# Mutating a nanobody against a bacterial VOC domain protein

The surface this nanobody covers is a stretch of β-strands and neighboring loops, where hydrophobic side chains lie beside a lysine-rich segment. It belongs to a bacterial VOC domain-containing protein, of which the sequence here may be a single domain.

Target: MQIRHVIIKVDDQDKALAFYTSVLGFRKSQDRPGRVRWLTVASPRGPKGVELVLESNAHAPARASQKALYDAVFPAAILSTKDIAAEYQRLKGLGVKFRGKPKKMGSSTFVFFDDTCGNYIVLLQSEP

Starting nanobody: QVQLVESGGGVVQPGRSLRLSCAASGSNLRNMIMGWYRQAPGKQRELVASIYSLLGLINYADSVKGRFTISRDNSKNTMYLQMNSLKPEDTAVYYCYADTGYDSDSPDDSEYVYWGQGTQVTVSS

All structures and effects on binding come from prediction, so they are presumably reasonable guesses but are not measurements. Each step mutates the incumbent, the best design so far, and is compared with it. Numbering is sequential along each chain rather than by an antibody scheme, and all mutations are in the binder.

## Step 1

What happens when L55F puts an aromatic ring into CDR2?

Predicted binding is far weaker, and the starting design stays. Binder L55 rests against the target's hydrophobic I78, F110 and V122, whereas the mutant cannot be placed reliably on the target. The ring may suit this patch less well than a branched aliphatic chain, but there are no trustworthy contacts to show it.

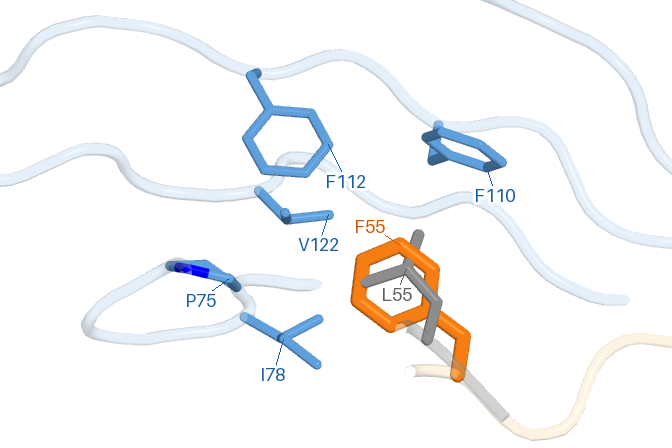
L55F near target P75, I78, F110, F112 and V122, with the old side chain gray, the new one orange and the target blue. In every panel, a dashed line is a polar contact in that particular model; the discussion ignores those that don't recur across predictions.

## Step 2

How does the binder fare with S50L+N59Y+S104H?

The calculation strongly disfavors the set, and it is dropped. In the incumbent, CDR2 residues S50 and N59 respectively graze target M105 and lie against target G106, while S104 in CDR3 brushes target G100. All three side chains grow, so crowding is possible, but the mutant's pose is too uncertain to single out a cause.

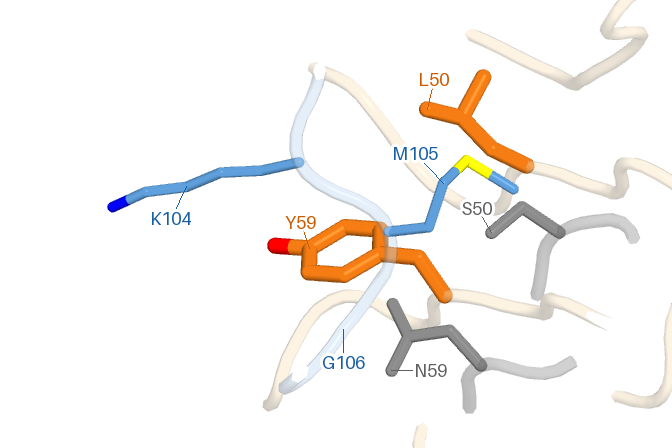
N59Y and S50L with target K104, M105 and G106.

## Step 3

What does Y102R, a new positive charge in CDR3, do?

Predicted binding is about the same, so the incumbent remains. Binder Y102 has a backbone-to-backbone hydrogen bond with target G100, while the arginine only grazes target R99. Elsewhere, binder E111 gains a salt bridge to target K103, which may offset the loss.

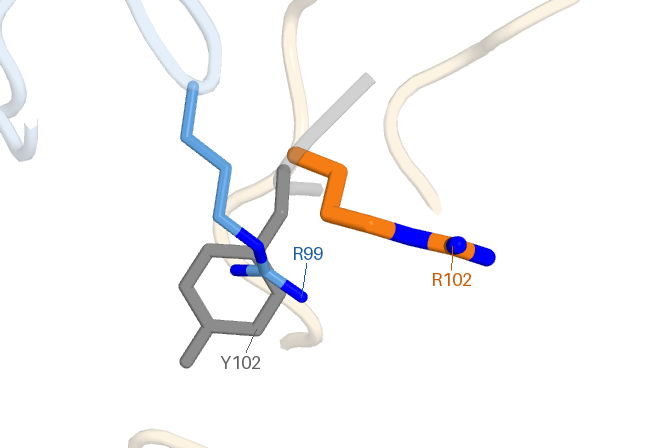
Y102R beside target R99.

## Step 4

What comes of R30K+L55F+Y102F, one mutation in each CDR?

The modelled interaction gets weaker, and none is kept. Binder R30 lies against target F74, but the lysine finds no lasting partner. F55 keeps the leucine's partners, and F102 exchanges the hydrogen bond to target G100 for glancing contacts.

Binder L54 also leaves target F74 and F112, although binder N31 reaches F74, and binder N59 trades packing on target G106 for a hydrogen bond to its backbone. Thinner hydrophobic contact may explain the decline, but no one mutation can be blamed.

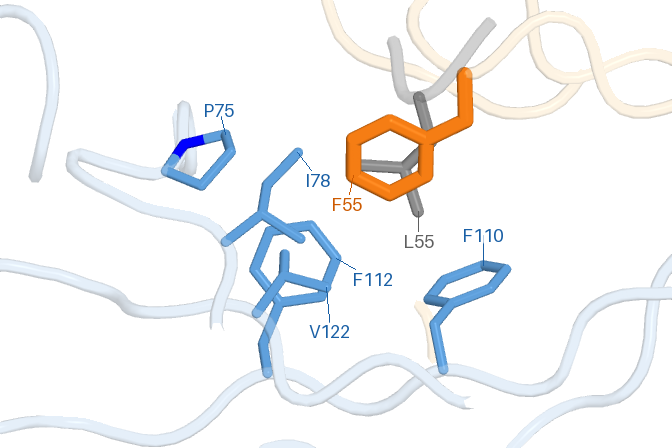
L55F among target P75, I78, F110, F112 and V122.

## Step 5

Does it matter if D103E lengthens an acidic CDR3 side chain by one carbon?

Yes: it is predicted to improve binding, and E103 enters the incumbent. The aspartate has no steady partner. The glutamate forms a salt bridge with target K103, lies against target K101 and K103, and makes a backbone-to-backbone hydrogen bond with K101. Binder D105 also settles against target G100 and K101. The extra reach plausibly helps the acidic loop meet this lysine-rich segment.

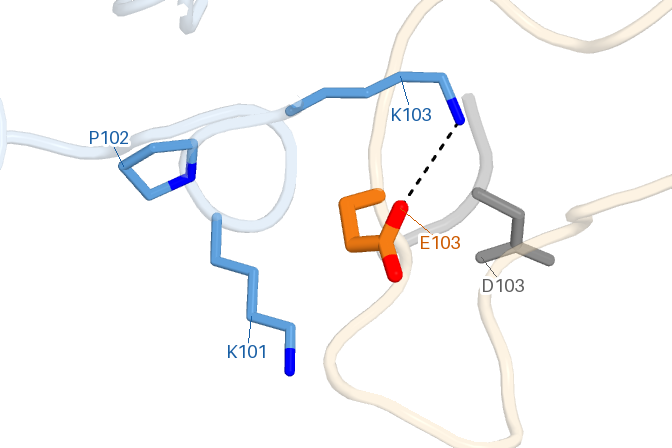
D103E with target K101, P102 and K103, the old binder laid onto the new pose.

## Step 6

What follows when G101P replaces a flexible CDR3 residue with a rigid one?

The calculation favors it, and P101 is carried forward. The glycine only skims target R99, K103 and F110, whereas the proline ring sits against target F110 and F112. Proline offers a nonpolar surface that suits aromatic partners, and it may also steady the loop.

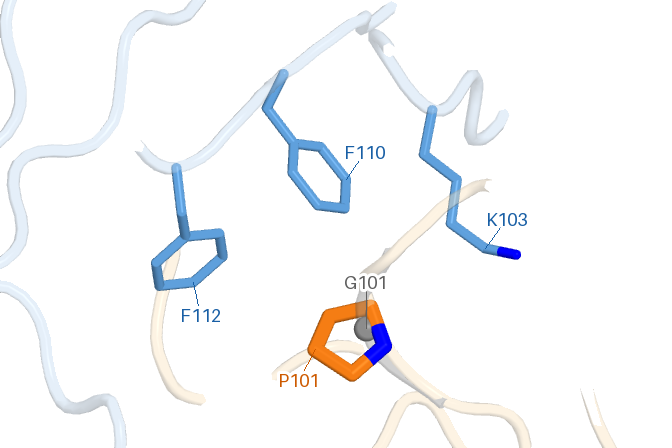
G101P with target K103, F110 and F112.

## Step 7

What is the effect of I33A+I51P+L54F?

The modelled interaction gets much weaker, and the incumbent stands. Binder I33 in CDR1 lies against target K103 and M105, but alanine merely brushes target R99. In CDR2, P51 loses the isoleucine's faint contact with target M105, while F54 adds target I78, F112 and V122 to the leucine's partners, F74 and P75.

The binder adopts a different pose, so these extra contacts are not simple gains. Lost packing at 33 or a backbone strained by proline could contribute, but the effects cannot be separated.

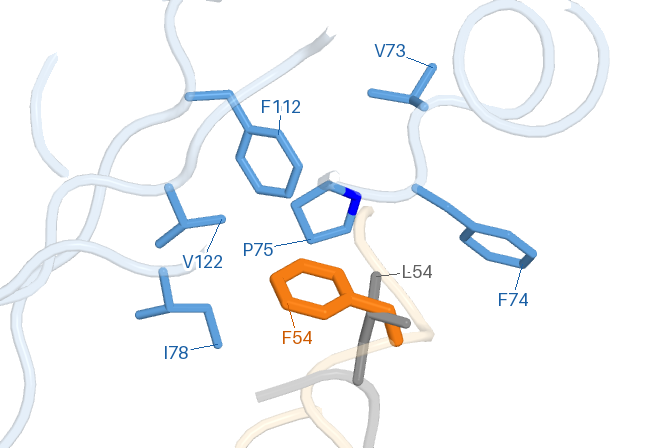
L54F with target V73, F74, P75, I78, F112 and V122.

## Step 8

What happens when L55A trims this CDR2 side chain to a methyl group?

The mutation is predicted to impair binding and is discarded. Where leucine meets target I78, F110 and V122, alanine scarcely reaches I78. Binder L57 picks up target L124, but binder E103 loses its hydrogen bond to target K101 and its packing against K101 and K103. The hydrophobic patch apparently needs filling, and leaving it empty seems to unsettle CDR3 too.

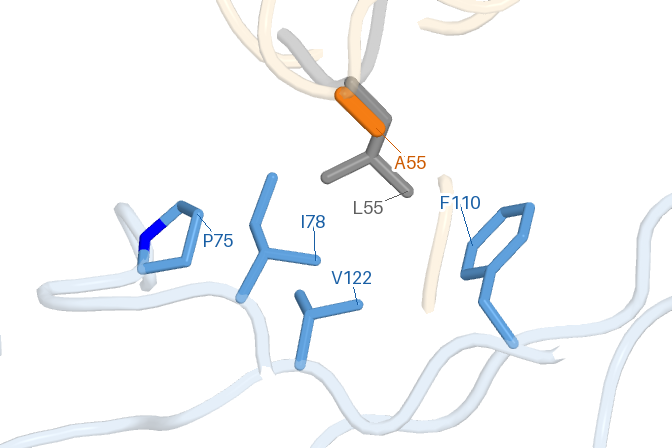
L55A with target P75, I78, F110 and V122.

## Step 9

How does R30D+L54V+V113I compare with the incumbent?

Predicted binding is stronger, and all three mutations are kept. In CDR1, D30 only grazes target F74, against which the arginine rested. V54 in CDR2 retains target F74 and P75, and position 113 in CDR3 has no stable target contact before or after.

The contacts do not explain the gain. Swapping a positive charge for a negative one might suit this basic surface, but no variant isolates that change.

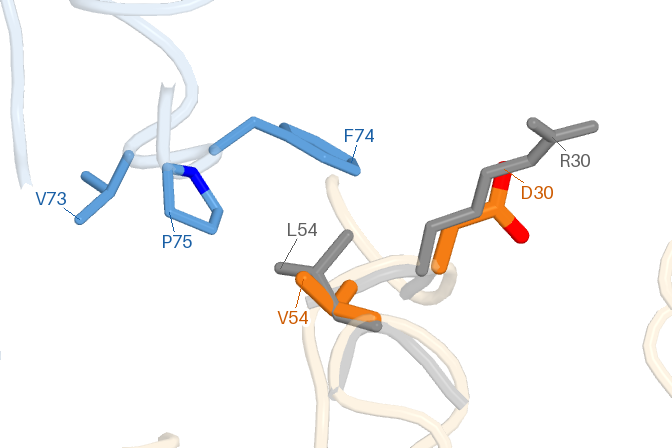
L54V and R30D with target V73, F74 and P75.

## Step 10

What does L55I change by moving the branch point of this CDR2 side chain?

The calculation sees little difference, so L55 stays. Isoleucine meets the same target residues, I78, F110 and V122, suggesting that an aliphatic chain of this size is what matters. Binder E111 loses the salt bridge it makes to target K103 in the incumbent, at no evident cost.

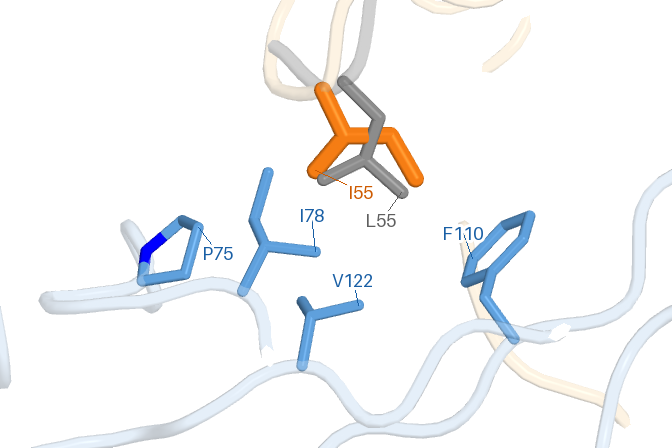
L55I with target P75, I78, F110 and V122.

## Step 11

What results when T100R+E103D+E111K rearranges the charges of CDR3?

The modelled interaction is essentially unchanged, and the set is not adopted. Binder position 100 grazes target K103 with either residue. The salt bridges from binder E103 and E111 to target K103 both disappear, as do the contacts of E103 with target K101. Instead, D103 hydrogen-bonds to target R99 and lies against target G100.

The loop seems to have an alternative grip, so the benefit of glutamate in step 5 may depend on its surroundings.

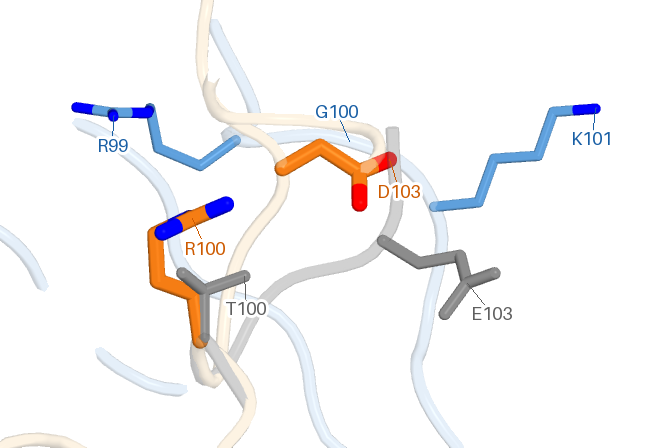
E103D and T100R with target R99, G100 and K101, the old binder laid onto the new pose.

## Step 12

How does CDR2 respond to the larger side chain of L57F?

The mutation is disfavored by the calculation, and L57 remains. Phenylalanine keeps the leucine's partners, target M105, S108 and F110, and adds target L124. The contacts alone do not account for the decline, though a flat, rigid ring may fit this surface less comfortably.

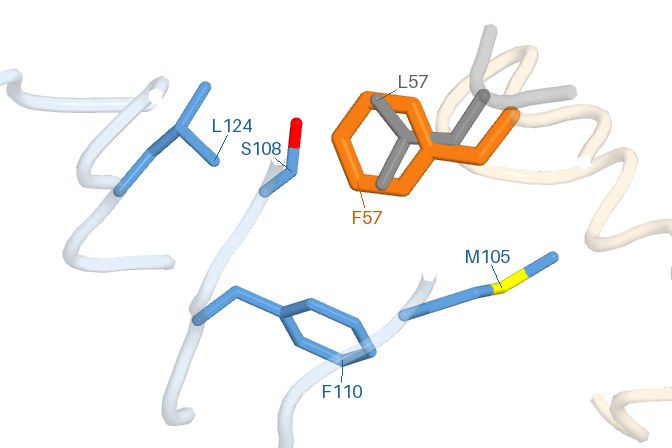
L57F with target M105, S108, F110 and L124.

## Step 13

What if L57G removes that side chain altogether?

Predicted binding is weaker, and the incumbent is retained. Glycine gives up target S108 and F110 and hardly meets M105, while binder E111 loses its salt bridge to target K103. Lost hydrophobic packing is the likelier cause, since that bridge goes without penalty in step 10. Together with step 12, this suggests a preference for medium size.

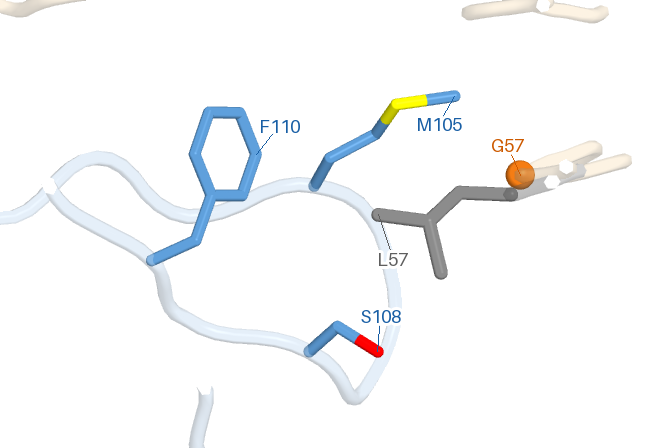
L57G with target M105, S108 and F110.

## Step 14

Where does Y52Q+L55F+E103R leave the design?

It is predicted to impair binding severely and is set aside. In CDR2, Q52 keeps target M105 but loses the tyrosine's contact with F110, and F55 shifts from target I78 toward F112. In CDR3, R103 replaces the glutamate's salt bridge and hydrogen bond with light touches along target R99 to P102. Binder N31 also loses a hydrogen bond to the backbone of target A72.

Charge repulsion and poorer packing are both plausible. L55F is already disfavored alone in the starting design, so the cost of the other two is unclear.

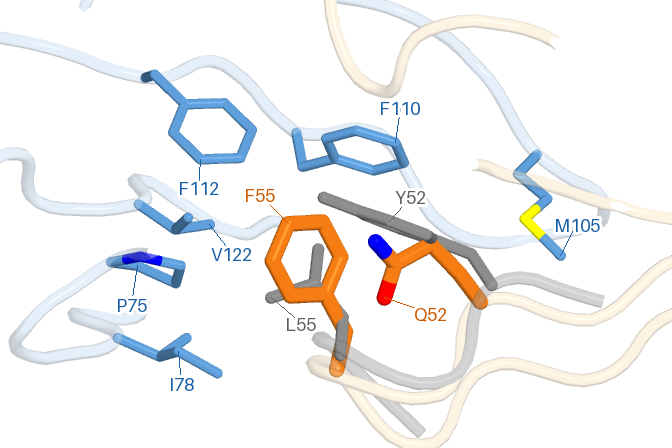
L55F and Y52Q with target P75, I78, M105, F110, F112 and V122.

## Step 15

What does N28M do in CDR1?

Predicted binding holds level, and N28 stays. Asparagine and methionine both just brush target A72, so the added hydrophobic surface probably finds little to cover.

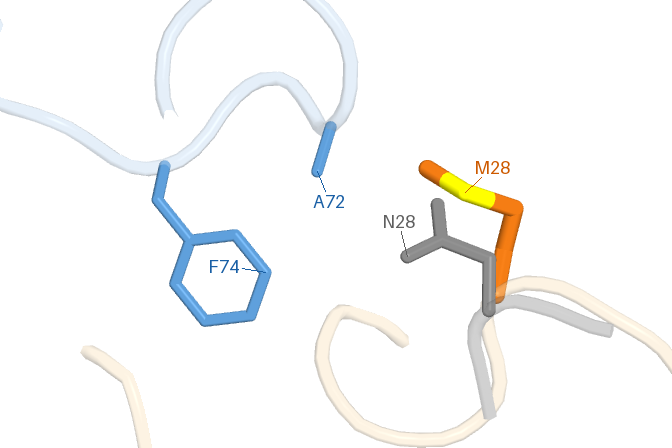
N28M near target A72 and F74.

## Step 16

What is the result of I58V, which shortens a CDR2 side chain?

The calculation is indifferent, and I58 is retained. Either residue makes only marginal contact with target M105, so the missing carbon seems to matter little.

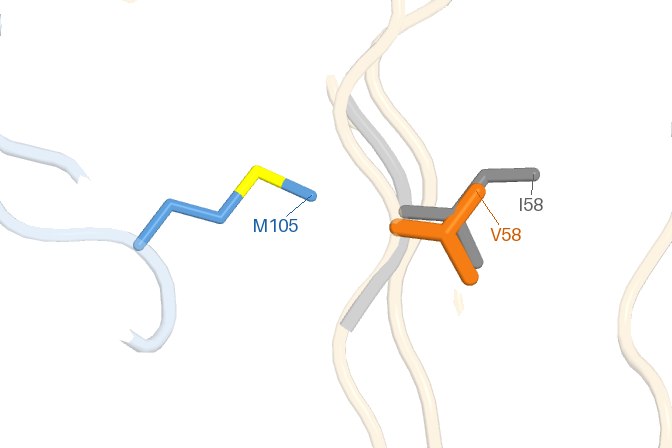
I58V near target M105.

## Step 17

How does the binder fare with S50H in CDR2?

The modelled interaction is about as strong as before, so S50 remains. Histidine rests against target M105, which serine only skims. Binder I33, Y52 and L57 already surround that methionine, perhaps leaving little to gain.

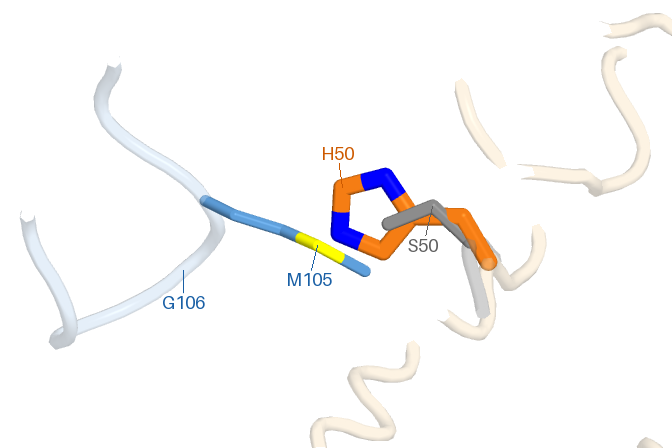
S50H with target M105 and G106.

## The resulting design

The best design is the incumbent from step 9, carrying R30D+L54V+G101P+D103E+V113I. Its predicted binding is far stronger than that of the starting nanobody, and its interface is modelled with confidence.

Final nanobody: QVQLVESGGGVVQPGRSLRLSCAASGSNLDNMIMGWYRQAPGKQRELVASIYSVLGLINYADSVKGRFTISRDNSKNTMYLQMNSLKPEDTAVYYCYADTPYESDSPDDSEYIYWGQGTQVTVSS

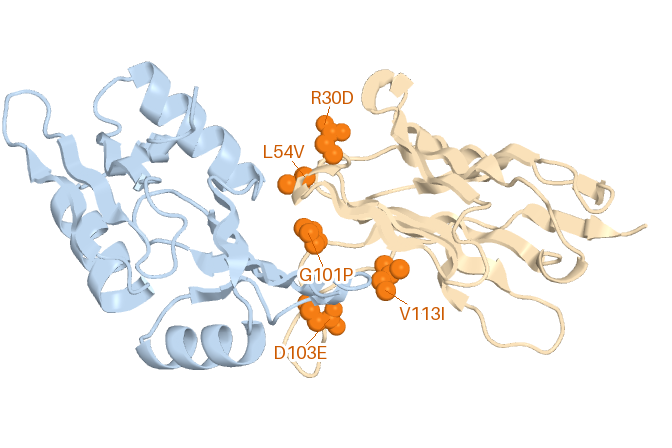
The whole final complex, with the target pale blue, the binder pale orange and the side chains that differ from the start as orange spheres.

## What this target wants

The predictions favor a hydrophobic center supplied mainly by CDR2. Binder position 55 suits leucine or isoleucine against target I78, F110 and V122, and position 57 suits leucine against target M105, S108 and F110. Proline at 101 extends the nonpolar contact to target F112. Binder V54 covers target F74 and P75, while I33 and Y52 flank target M105, although none of these three is tested alone.

Around that center, the models favor an acidic CDR3. Binder D99, E103 and E111 pair with target K103, and binder D105 with target K92. Glutamate at 103 has the most direct support, yet some of these salt bridges appear replaceable. In CDR1, binder N31 hydrogen-bonds to the backbone of target A72 and V73. Binder positions 28, 50, 58 and 102 tolerate a substitution without predicted gain.

The calculations argue against phenylalanine at 55 or 57, alanine at 55 and glycine at 57. On this surface, they favor a side chain that fits over one that merely touches more of the target.